User: The target is a bacterial FAS1-like dehydratase domain-containing protein.

Target sequence: MGERRVDVSELKEKWTGWTFDEVRFEIEAEALSEFSLACGETVPRYTDPNDSDFQAAPSYAARFHGRRQMPEGFPVDLATSFDGGKSVEWKAPIRPGDSVVARSHIHDIFEKTGRSGGMMFIVHRMEFSNQDDQLVAIVDWKMIQKLK

Starting antibody Fv, numbered sequentially along each chain: VH: DVQLQESGPSLVKPSQTLSLTCSVTGDSISDGFWSWIRKFPGNRLEYMGYVAYDGNTYYNPSLKSRISITRDTSKNQYYLDLNSVTTEDTATYYCANLNRYYWGQGTLVTVSA VL: DIVLTQSPATLSVTPGNSVSLSCRASQSVSTNLHWYQQKSHESPRLLIKYASQLASGIPSRFSGSGSGTDFTLSINSVETEDFGMYFCQQQQPKPPTFGGGTKLEIK

The two are predicted to dock like this:
């Protein structure tokens, strides 16, 4: 028996799986250093471009999240949804001179029962790969939609 | 650096199950969506289905109950089983990841008595 | 299923001339349309992603345009290595579908 309201399993089957957006970023030493210093980082490998292991600070991937979109026709009402947070998983260092591509897909759609009824979670995943096609970071953003 | 390689028999008899293996190197099948696609004589391509990072599958409705896609993450391999084949299933079979634009070289499978 | 109709089926061209290949979708796919080249006995090679974005390592003589239902792949000054099959592909909504292809051949 199918529910006459939103069928979360059907949405998951229909809308997960496919990358719908790609954005390329060129990684510059000054940008990495400026970000780390603005965040109060003091460790030389994150702040000093001359450090032999100079690389992006762990929080740097969050800087890339500013172009998130949903696929055209995706049935979500942004006005009635709210931010469920984001998480970052490092896979490899990001270094000056890297060319990083962020690929977005709907990773998962699932339901949880909360105190005020059912809620649908939509996990927007960005996968970041460098110029050698090596995965360097994963950023998940959760959007929450009330089911009423 | 990522390679997808199809393997399996090149000849299958009608009514049997066509079984293929995709071996992946340079990336882990524990992440992403891993597909089978076939090209018929005459160059028509058909998407068959995927197995996802969580083990869930999607199958093209055109293949319905005939298709099964499974995986073995410890071997970094995923598999195609196509049941009850006919000569209409003669095609070059590809493993692919459409989100990363990876394609294998393809393997021709002929279905013939 | 989304039907992708490519035209022409075959296109004969002298190297150095420019060509345009058409892909028409049966319903809107926005810009979620990709172009591939496939030569005999090779795997497909991505040329254009998302209607107009040149894929890594692809010569700038290739370009793509269009949105919605009408898409064009252009090759400016065709070179001998460009002969082969070209097909368009969409993947949202499911299932992914492919165009019937355009064969680019020397004439």
């Amino acid at each position: 028996m199918g529910e006459r309201r939103v069928d979360v399993s059907e949405l998951k089957e229909k809308w997960t799986g496919w990358t719908f957006d790609e954005v390329r970023f060129e990684i510059e030493a000054e940008a990495l250093s400026e970000f780390s210093l603005a965040c109060g980082e003091t460790v030389p490998r994150y702040t000093d471009p001359n450090d032999s292991d100079f690389q992006a600070a762990p929080s740097y991937a969050a800087r890339f999240h500013g172009r998130r979109q949903m696929p055209e026709g995706f049935p979500v009402d942004l006005a009635t949804s709210f931010d469920g947070g984001k998480s970052v998983e490092w896979k490899a260092p990001i270094r000056p001179g890297d060319s990083v591509v962020a690929r977005s897909h709907i990773h998962d759609i699932f339901e949880k029962t909360g105190r005020s009824g059912g809620m649908m979670f939509i996990v927007h995943r960005m996968e970041f790969s460098n110029q050698d096609d090596q995965l360097v970071a994963i950023v998940d953003w959760k959007m929450i939609q009330k089911l009423k | 650096d990522v390679q997808l390689q199809e393997s399996g028999p090149s000849l299958v008899k009608p009514s049997q199950t066509l079984s293929l293996t995709c071996s992946v190197t340079g990336d882990s099948i524990s992440d992403g969506f891993w597909s089978w696609i076939r090209k018929f004589p005459g160059n028509r391509l058909e998407y068959m289905g995927y197995v996802a990072y969580d083990g869930n599958t999607y199958y093209n409705p055109s293949l319905k109950s005939r298709i099964s896609i499974t995986r073995d993450t410890s071997k970094n391999q995923y598999y195609l089983d196509l049941n009850s084949v006919t000569t209409e299933d003669t095609a070059t079979y590809y493993c692919a990841n459409l989100n990363r634009y990876y394609w294998g070289q393809g393997t021709l499978v002929t279905v013939s008595a | 299923d989304i039907v992708l109709t490519q035209s022409p089926a075959t296109l004969s061209v002298t190297p150095g001339n420019s060509v345009s290949l058409s892909c028409r979708a049966s319903q809107s796919v926005s810009t979620n349309l990709h172009w591939y080249q496939q030569k005999s006995h090779e795997s497909p090679r991505l040329l254009i992603k998302y209607a107009s974005q040149l894929a890594s390592g692809i010569p700038s003589r290739f370009s793509g345009s269009g949105s919605g239902t009408d898409f064009t792949l252009s090759i400016n000054s065709v070179e001998t290595e460009d002969f082969g099959m070209y097909f368009c592909q969409q993947q949202q909504p499911k299932p992914p579908t492919f165009g019937g292809g355009t064969k680019l051949e020397i004439k």

Advisor: Every structure and binding outcome here comes from prediction, not from measurement.

User: What happens with N to K at position 56 of VH, plus Q to R at position 92 of VL?

Advisor: VH N56 only grazes target K12, while VL Q92 rests against target W15. Predicted binding is weaker, so the starting design remains the parent. The mutant cannot be placed reliably on the target. Added positive charge near target K12 and K14 may be unfavorable, but neither substitution can be singled out.

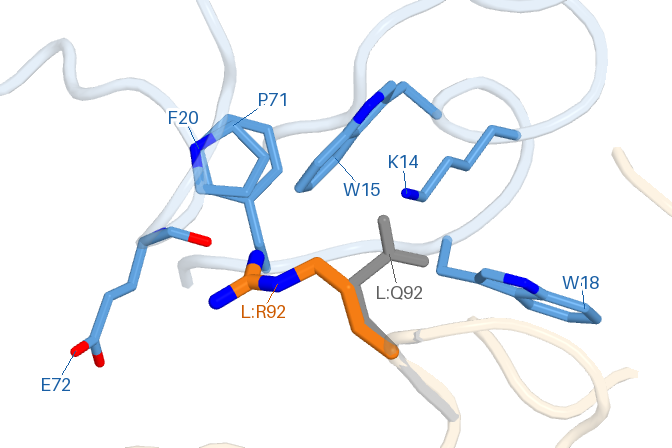
Q to R at VL position 92, overlaid on the parent's pose near target W15 and E72, with the old side chain gray, the new one orange and target residues blue. Here and below, any dashes link polar atoms that lie close in one sampled model; the text goes by what most predictions agree on, which may be fewer bonds.

User: What about L to M at position 98 and N to V at position 99 of VH?

Advisor: Both CDR-H3 residues touch target W18, and VH N99 also hydrogen-bonds to target G17 and T19. Computed binding goes down. The new contacts are uncertain, though valine's side chain cannot form hydrogen bonds, which may contribute.

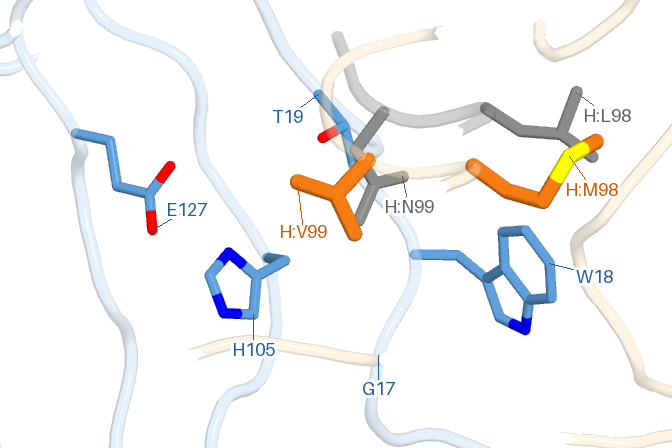
L to M at VH position 98 and N to V at 99, beside target G17, W18 and T19.

User: And Y to H at position 53 of VH?

Advisor: This CDR-H2 tyrosine lies against target H107 and hydrogen-bonds to its backbone. The substitution is predicted to be tolerated, with little change, and is not kept. Histidine preserves both contacts, bonds to the H107 side chain and touches target D108, while VH Y101 loses its packing against target E22. Either polar ring seems to fit.

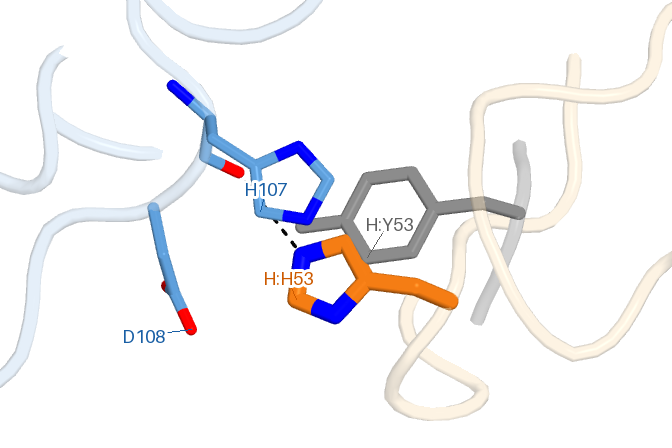
Y to H at VH position 53, with target H107 and D108.

User: How do K to R at position 49 and K to W at position 94 of VL fare?

Advisor: VL K49, in the framework, forms a salt bridge with target E22. VL K94, in CDR-L3, bonds to the target backbone at E13 and T16 and leans on W18. The pair is predicted to be damaging. No dependable pose emerges, so contacts cannot apportion the blame.

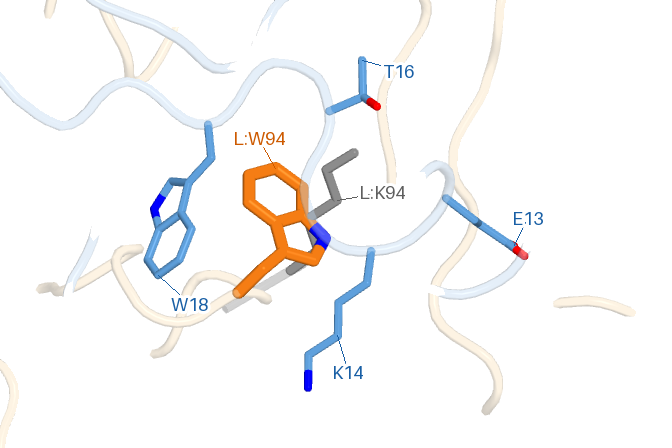
K to W at VL position 94, near target E13, T16 and W18.

User: Suppose VL takes Q to H at position 91 and K to Y at position 94?

Advisor: VL Q91 touches target W18 and bonds to it through the binder's backbone, while VL K94 holds target E13 and T16. Predicted binding is weaker, with no trustworthy pose. Two new rings might crowd the space around target W18.

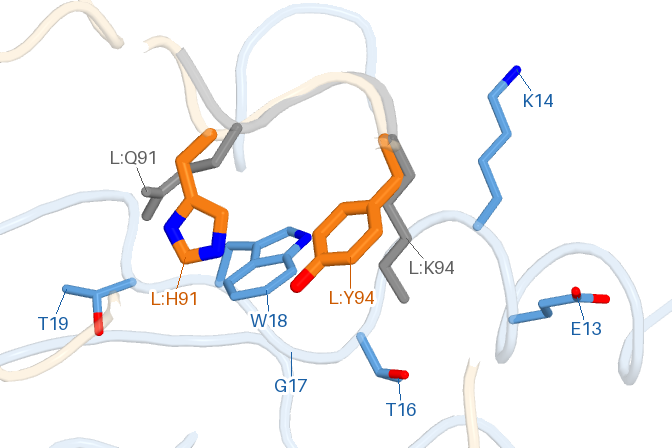
Q to H at VL position 91 and K to Y at 94, overlaid on the parent's pose around target T16 and W18.

User: What does Y to G at position 101 of VH do?

Advisor: This CDR-H3 tyrosine both packs against and hydrogen-bonds to target E22. Without it, computed binding goes down. The pose is unresolved, but glycine presumably gives up both contacts and may loosen the loop.

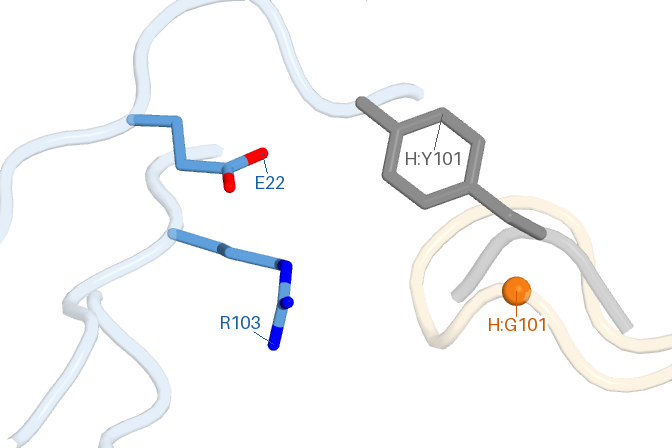
Y to G at VH position 101, near target E22 and R103.

User: And Q to S at position 91 with Q to R at position 92, both in VL?

Advisor: These glutamines contact target W18 and W15, respectively. Replacing them is predicted to be damaging and leaves the placement uncertain. Both mutants carrying VL R92 fall behind, which casts suspicion on arginine without isolating it.

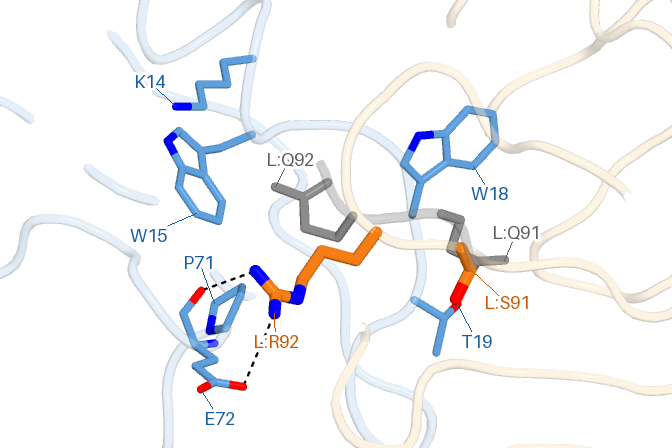
Q to S at VL position 91 and Q to R at 92, by target W15 and W18.

User: What about K to W at position 94 of VL alone?

Advisor: The lysine reaches the backbone of target E13 and T16 while lying along W18. Predicted binding is weaker from this substitution alone. There is no reliable pose, but every aromatic replacement so far accompanies a loss, suggesting that a slender, flexible hydrogen-bond donor suits this spot.

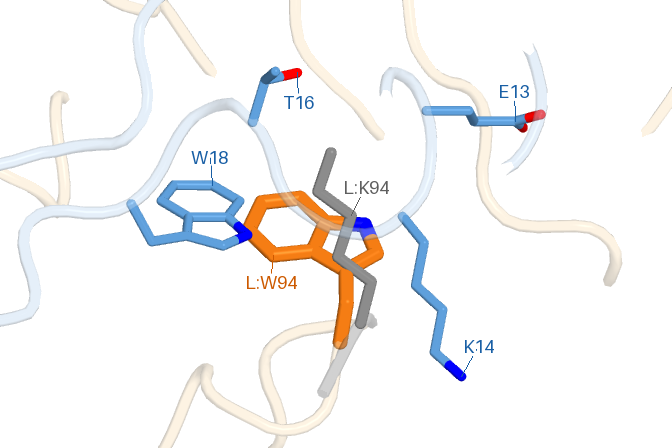
K to W at VL position 94, overlaid on the parent's pose beside target E13, T16 and W18.

User: How about P to L at position 93 of VL?

Advisor: This CDR-L3 proline has no consistent contact with the target. Computed binding goes up sharply, and the mutant becomes the parent. Leucine nestles against target K14 and W15. VL N32 and Q92 gain bonds to the target backbone at T19 and E72, and VH R100 now packs against target R103, although VL Q91 loses its bond to target W18. Leucine probably covers nonpolar surface on the helix, and removing proline may let the loop settle.

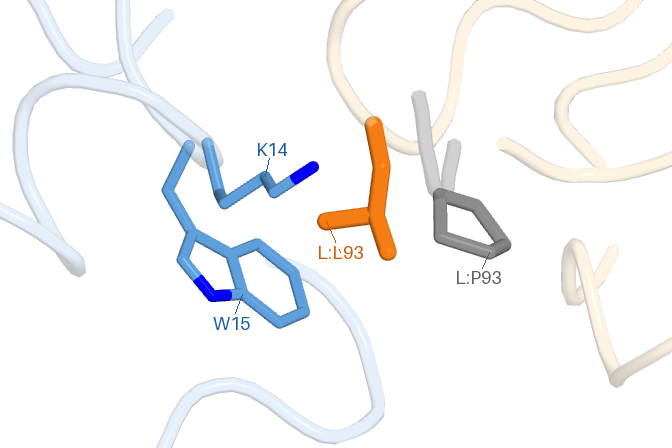
P to L at VL position 93, with target K14 and W15.

User: What follows from D to H at position 31 and Y to H at position 53 of VH?

Advisor: VH D31, in CDR-H1, forms a salt bridge with target K91 and touches L135. VH Y53 packs against and bonds to target H107. Together the substitutions are predicted to be advantageous, and both carry forward. The histidines keep the packing, but the salt bridge and hydrogen bond are absent in this model, so the contacts do not explain the gain.

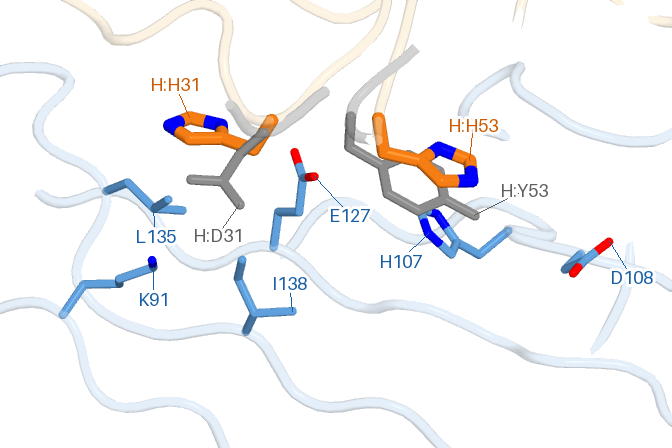
D to H at VH position 31 and Y to H at 53, near target K91, H107 and L135.

User: And F to L at position 33 of VH, with S to K at position 30 of VL?

Advisor: VH F33, in CDR-H1, covers target G17 and H105, and VL S30, in CDR-L1, hydrogen-bonds to target E72. Predicted binding is weaker. Leucine trades target H105 for W18, and lysine touches E72 without bonding. Bonds to the target backbone at K14 and T19 also disappear. Either substitution could be responsible.

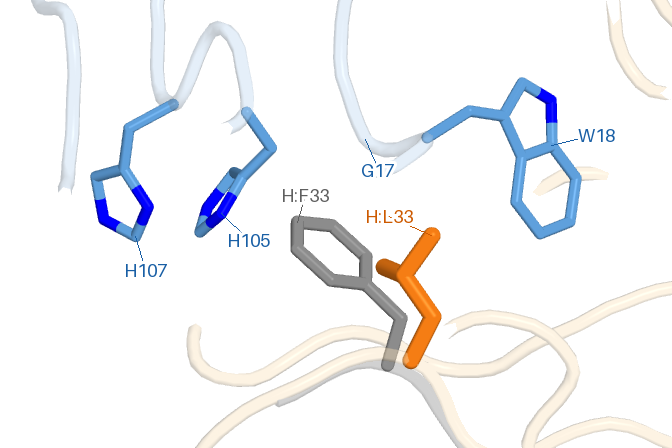
F to L at VH position 33, among target G17, W18 and H105.

User: What about Y to L at position 50 of VL?

Advisor: This CDR-L2 tyrosine lies across target F20 and E22. Computed binding goes down. Leucine touches both and adds target D21, but VL K94 loses a backbone bond to target K14. A broad ring may fit this strand better than a branched side chain.

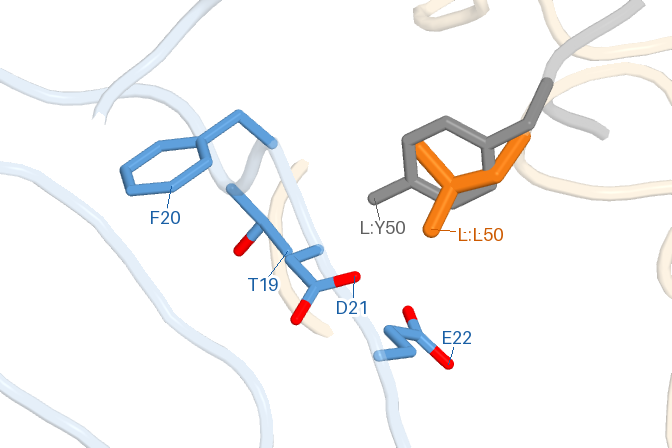
Y to L at VL position 50, along target F20, D21 and E22.

User: What if VH has Y to F at position 50, and VL has Y to A at position 50?

Advisor: VH Y50, in CDR-H2, contacts target W18, and VL Y50 covers target F20 and E22. Predicted binding is much weaker. Phenylalanine still meets W18, whereas alanine makes no lasting contact. Losing the VL ring is a plausible cause, though the missing VH hydroxyl could matter too.

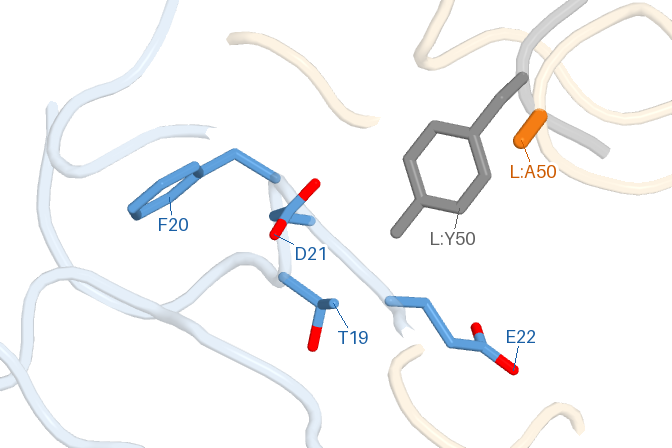
Y to A at VL position 50, facing target F20 and E22.

User: How does F to Y at position 33 of VH fare?

Advisor: The phenylalanine sits against target G17 and H105. Predicted binding is stronger, making this mutant the parent. Tyrosine retains both contacts and adds a hydrogen bond to H105, while VL Q92 packs against target W15. The hydroxyl likely supplies a polar partner without sacrificing the ring's fit.

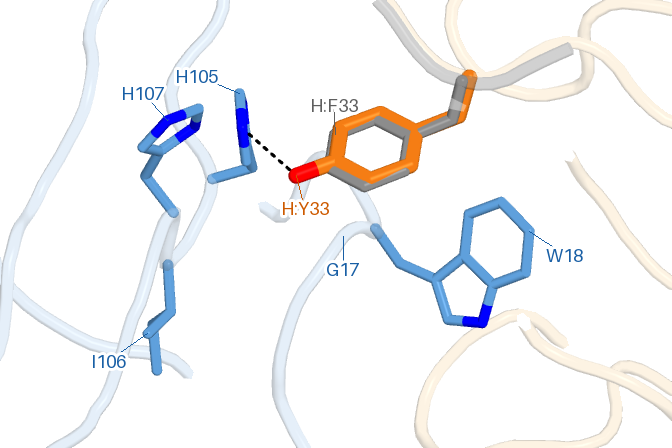
F to Y at VH position 33, beside target G17 and H105.

User: And S to Y at position 35 of VH?

Advisor: This serine just brushes target W18. The substitution is predicted to be severely damaging. Tyrosine bonds to the backbone of target G17, and some contacts appear elsewhere, but VH Y47 and Y50 both lose target W18, and VH Y33 loses its bond to target H105. The extra bulk probably disrupts the tryptophan's pocket.

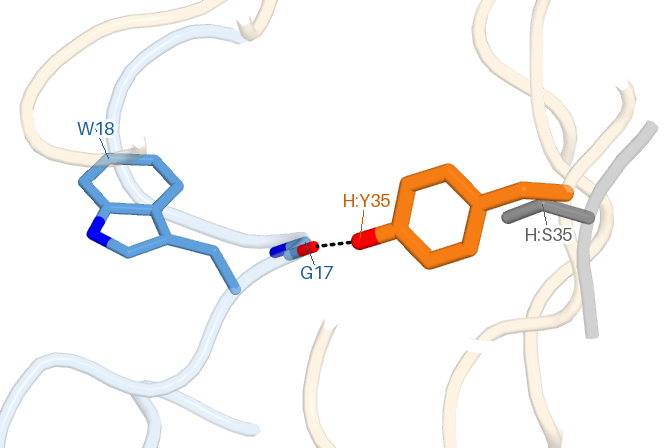
S to Y at VH position 35, with target G17 and W18.

User: What does Y to T at position 50 of VH do?

Advisor: The tyrosine presses against target W18. Computed binding goes down steeply. Threonine scarcely reaches W18, and VL contacts with target W15 and R68 vanish, despite new VH contacts with target E13 and D133. The short side chain seems to leave one wall of the pocket open.

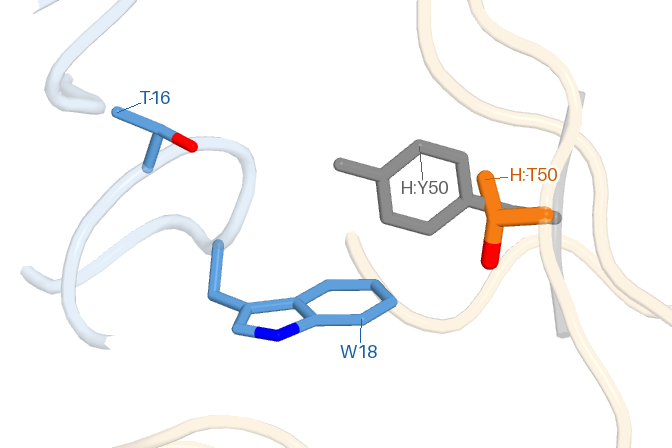
Y to T at VH position 50, near target T16 and W18.

User: What about N to D at position 99 of VH?

Advisor: The asparagine bonds to the target backbone at G17 and T19 and to the T19 side chain, and packs against W18 and T19. Predicted binding is far weaker. Aspartate keeps T19 but loses G17 and W18, and VL contacts with target K14, W15 and R68 go too. A likely reason is that aspartate cannot donate a hydrogen bond to a backbone carbonyl and brings charge into an enclosed site.

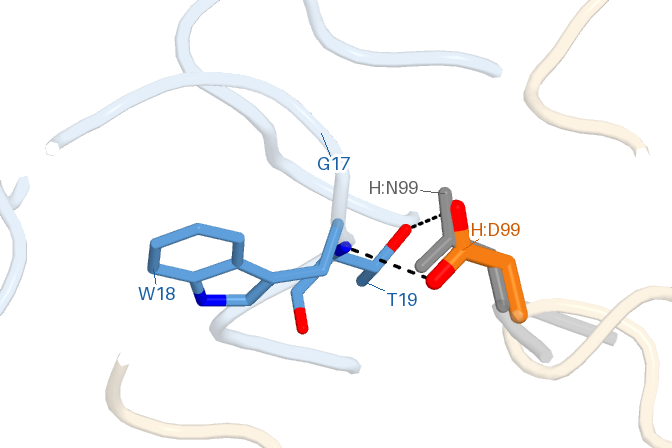
N to D at VH position 99, by target G17, W18 and T19.

User: Which design is best overall, and what does this target want?

Advisor: The best combines P to L at position 93 of VL with three VH substitutions: D to H at position 31, F to Y at position 33 and Y to H at position 53. Its predicted binding is far stronger than the starting design's, and its interface is modelled with confidence.

Final sequence: VH: DVQLQESGPSLVKPSQTLSLTCSVTGDSISHGYWSWIRKFPGNRLEYMGYVAHDGNTYYNPSLKSRISITRDTSKNQYYLDLNSVTTEDTATYYCANLNRYYWGQGTLVTVSA VL: DIVLTQSPATLSVTPGNSVSLSCRASQSVSTNLHWYQQKSHESPRLLIKYASQLASGIPSRFSGSGSGTDFTLSINSVETEDFGMYFCQQQQLKPPTFGGGTKLEIK

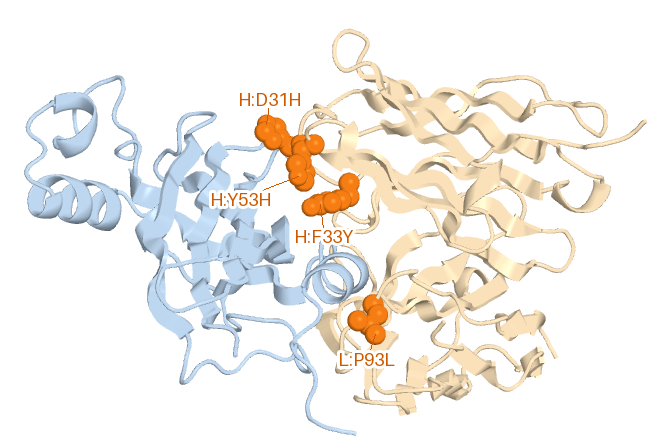
The final complex, with the target pale blue, the binder pale orange and side chains that differ from the start as orange spheres.

The predictions favor enclosing target W18 with VH Y47, Y50 and L98 and VL Q91, K94 and P96, while keeping VH position 35 small. The nearby target backbone suits hydrogen-bond donors, namely a neutral amide at VH position 99 and lysine at VL position 94.

Around that core, they favor leucine at VL position 93 against target K14 and W15, a hydroxyl-bearing ring at VH position 33 for target H105, and tyrosines at VL position 50 and VH position 101 beside target E22. VH position 53 accepts tyrosine or histidine. They argue against trimming the interface tyrosines, adding bulk at VH position 35, putting a large ring at VL position 94 or placing negative charge at VH position 99.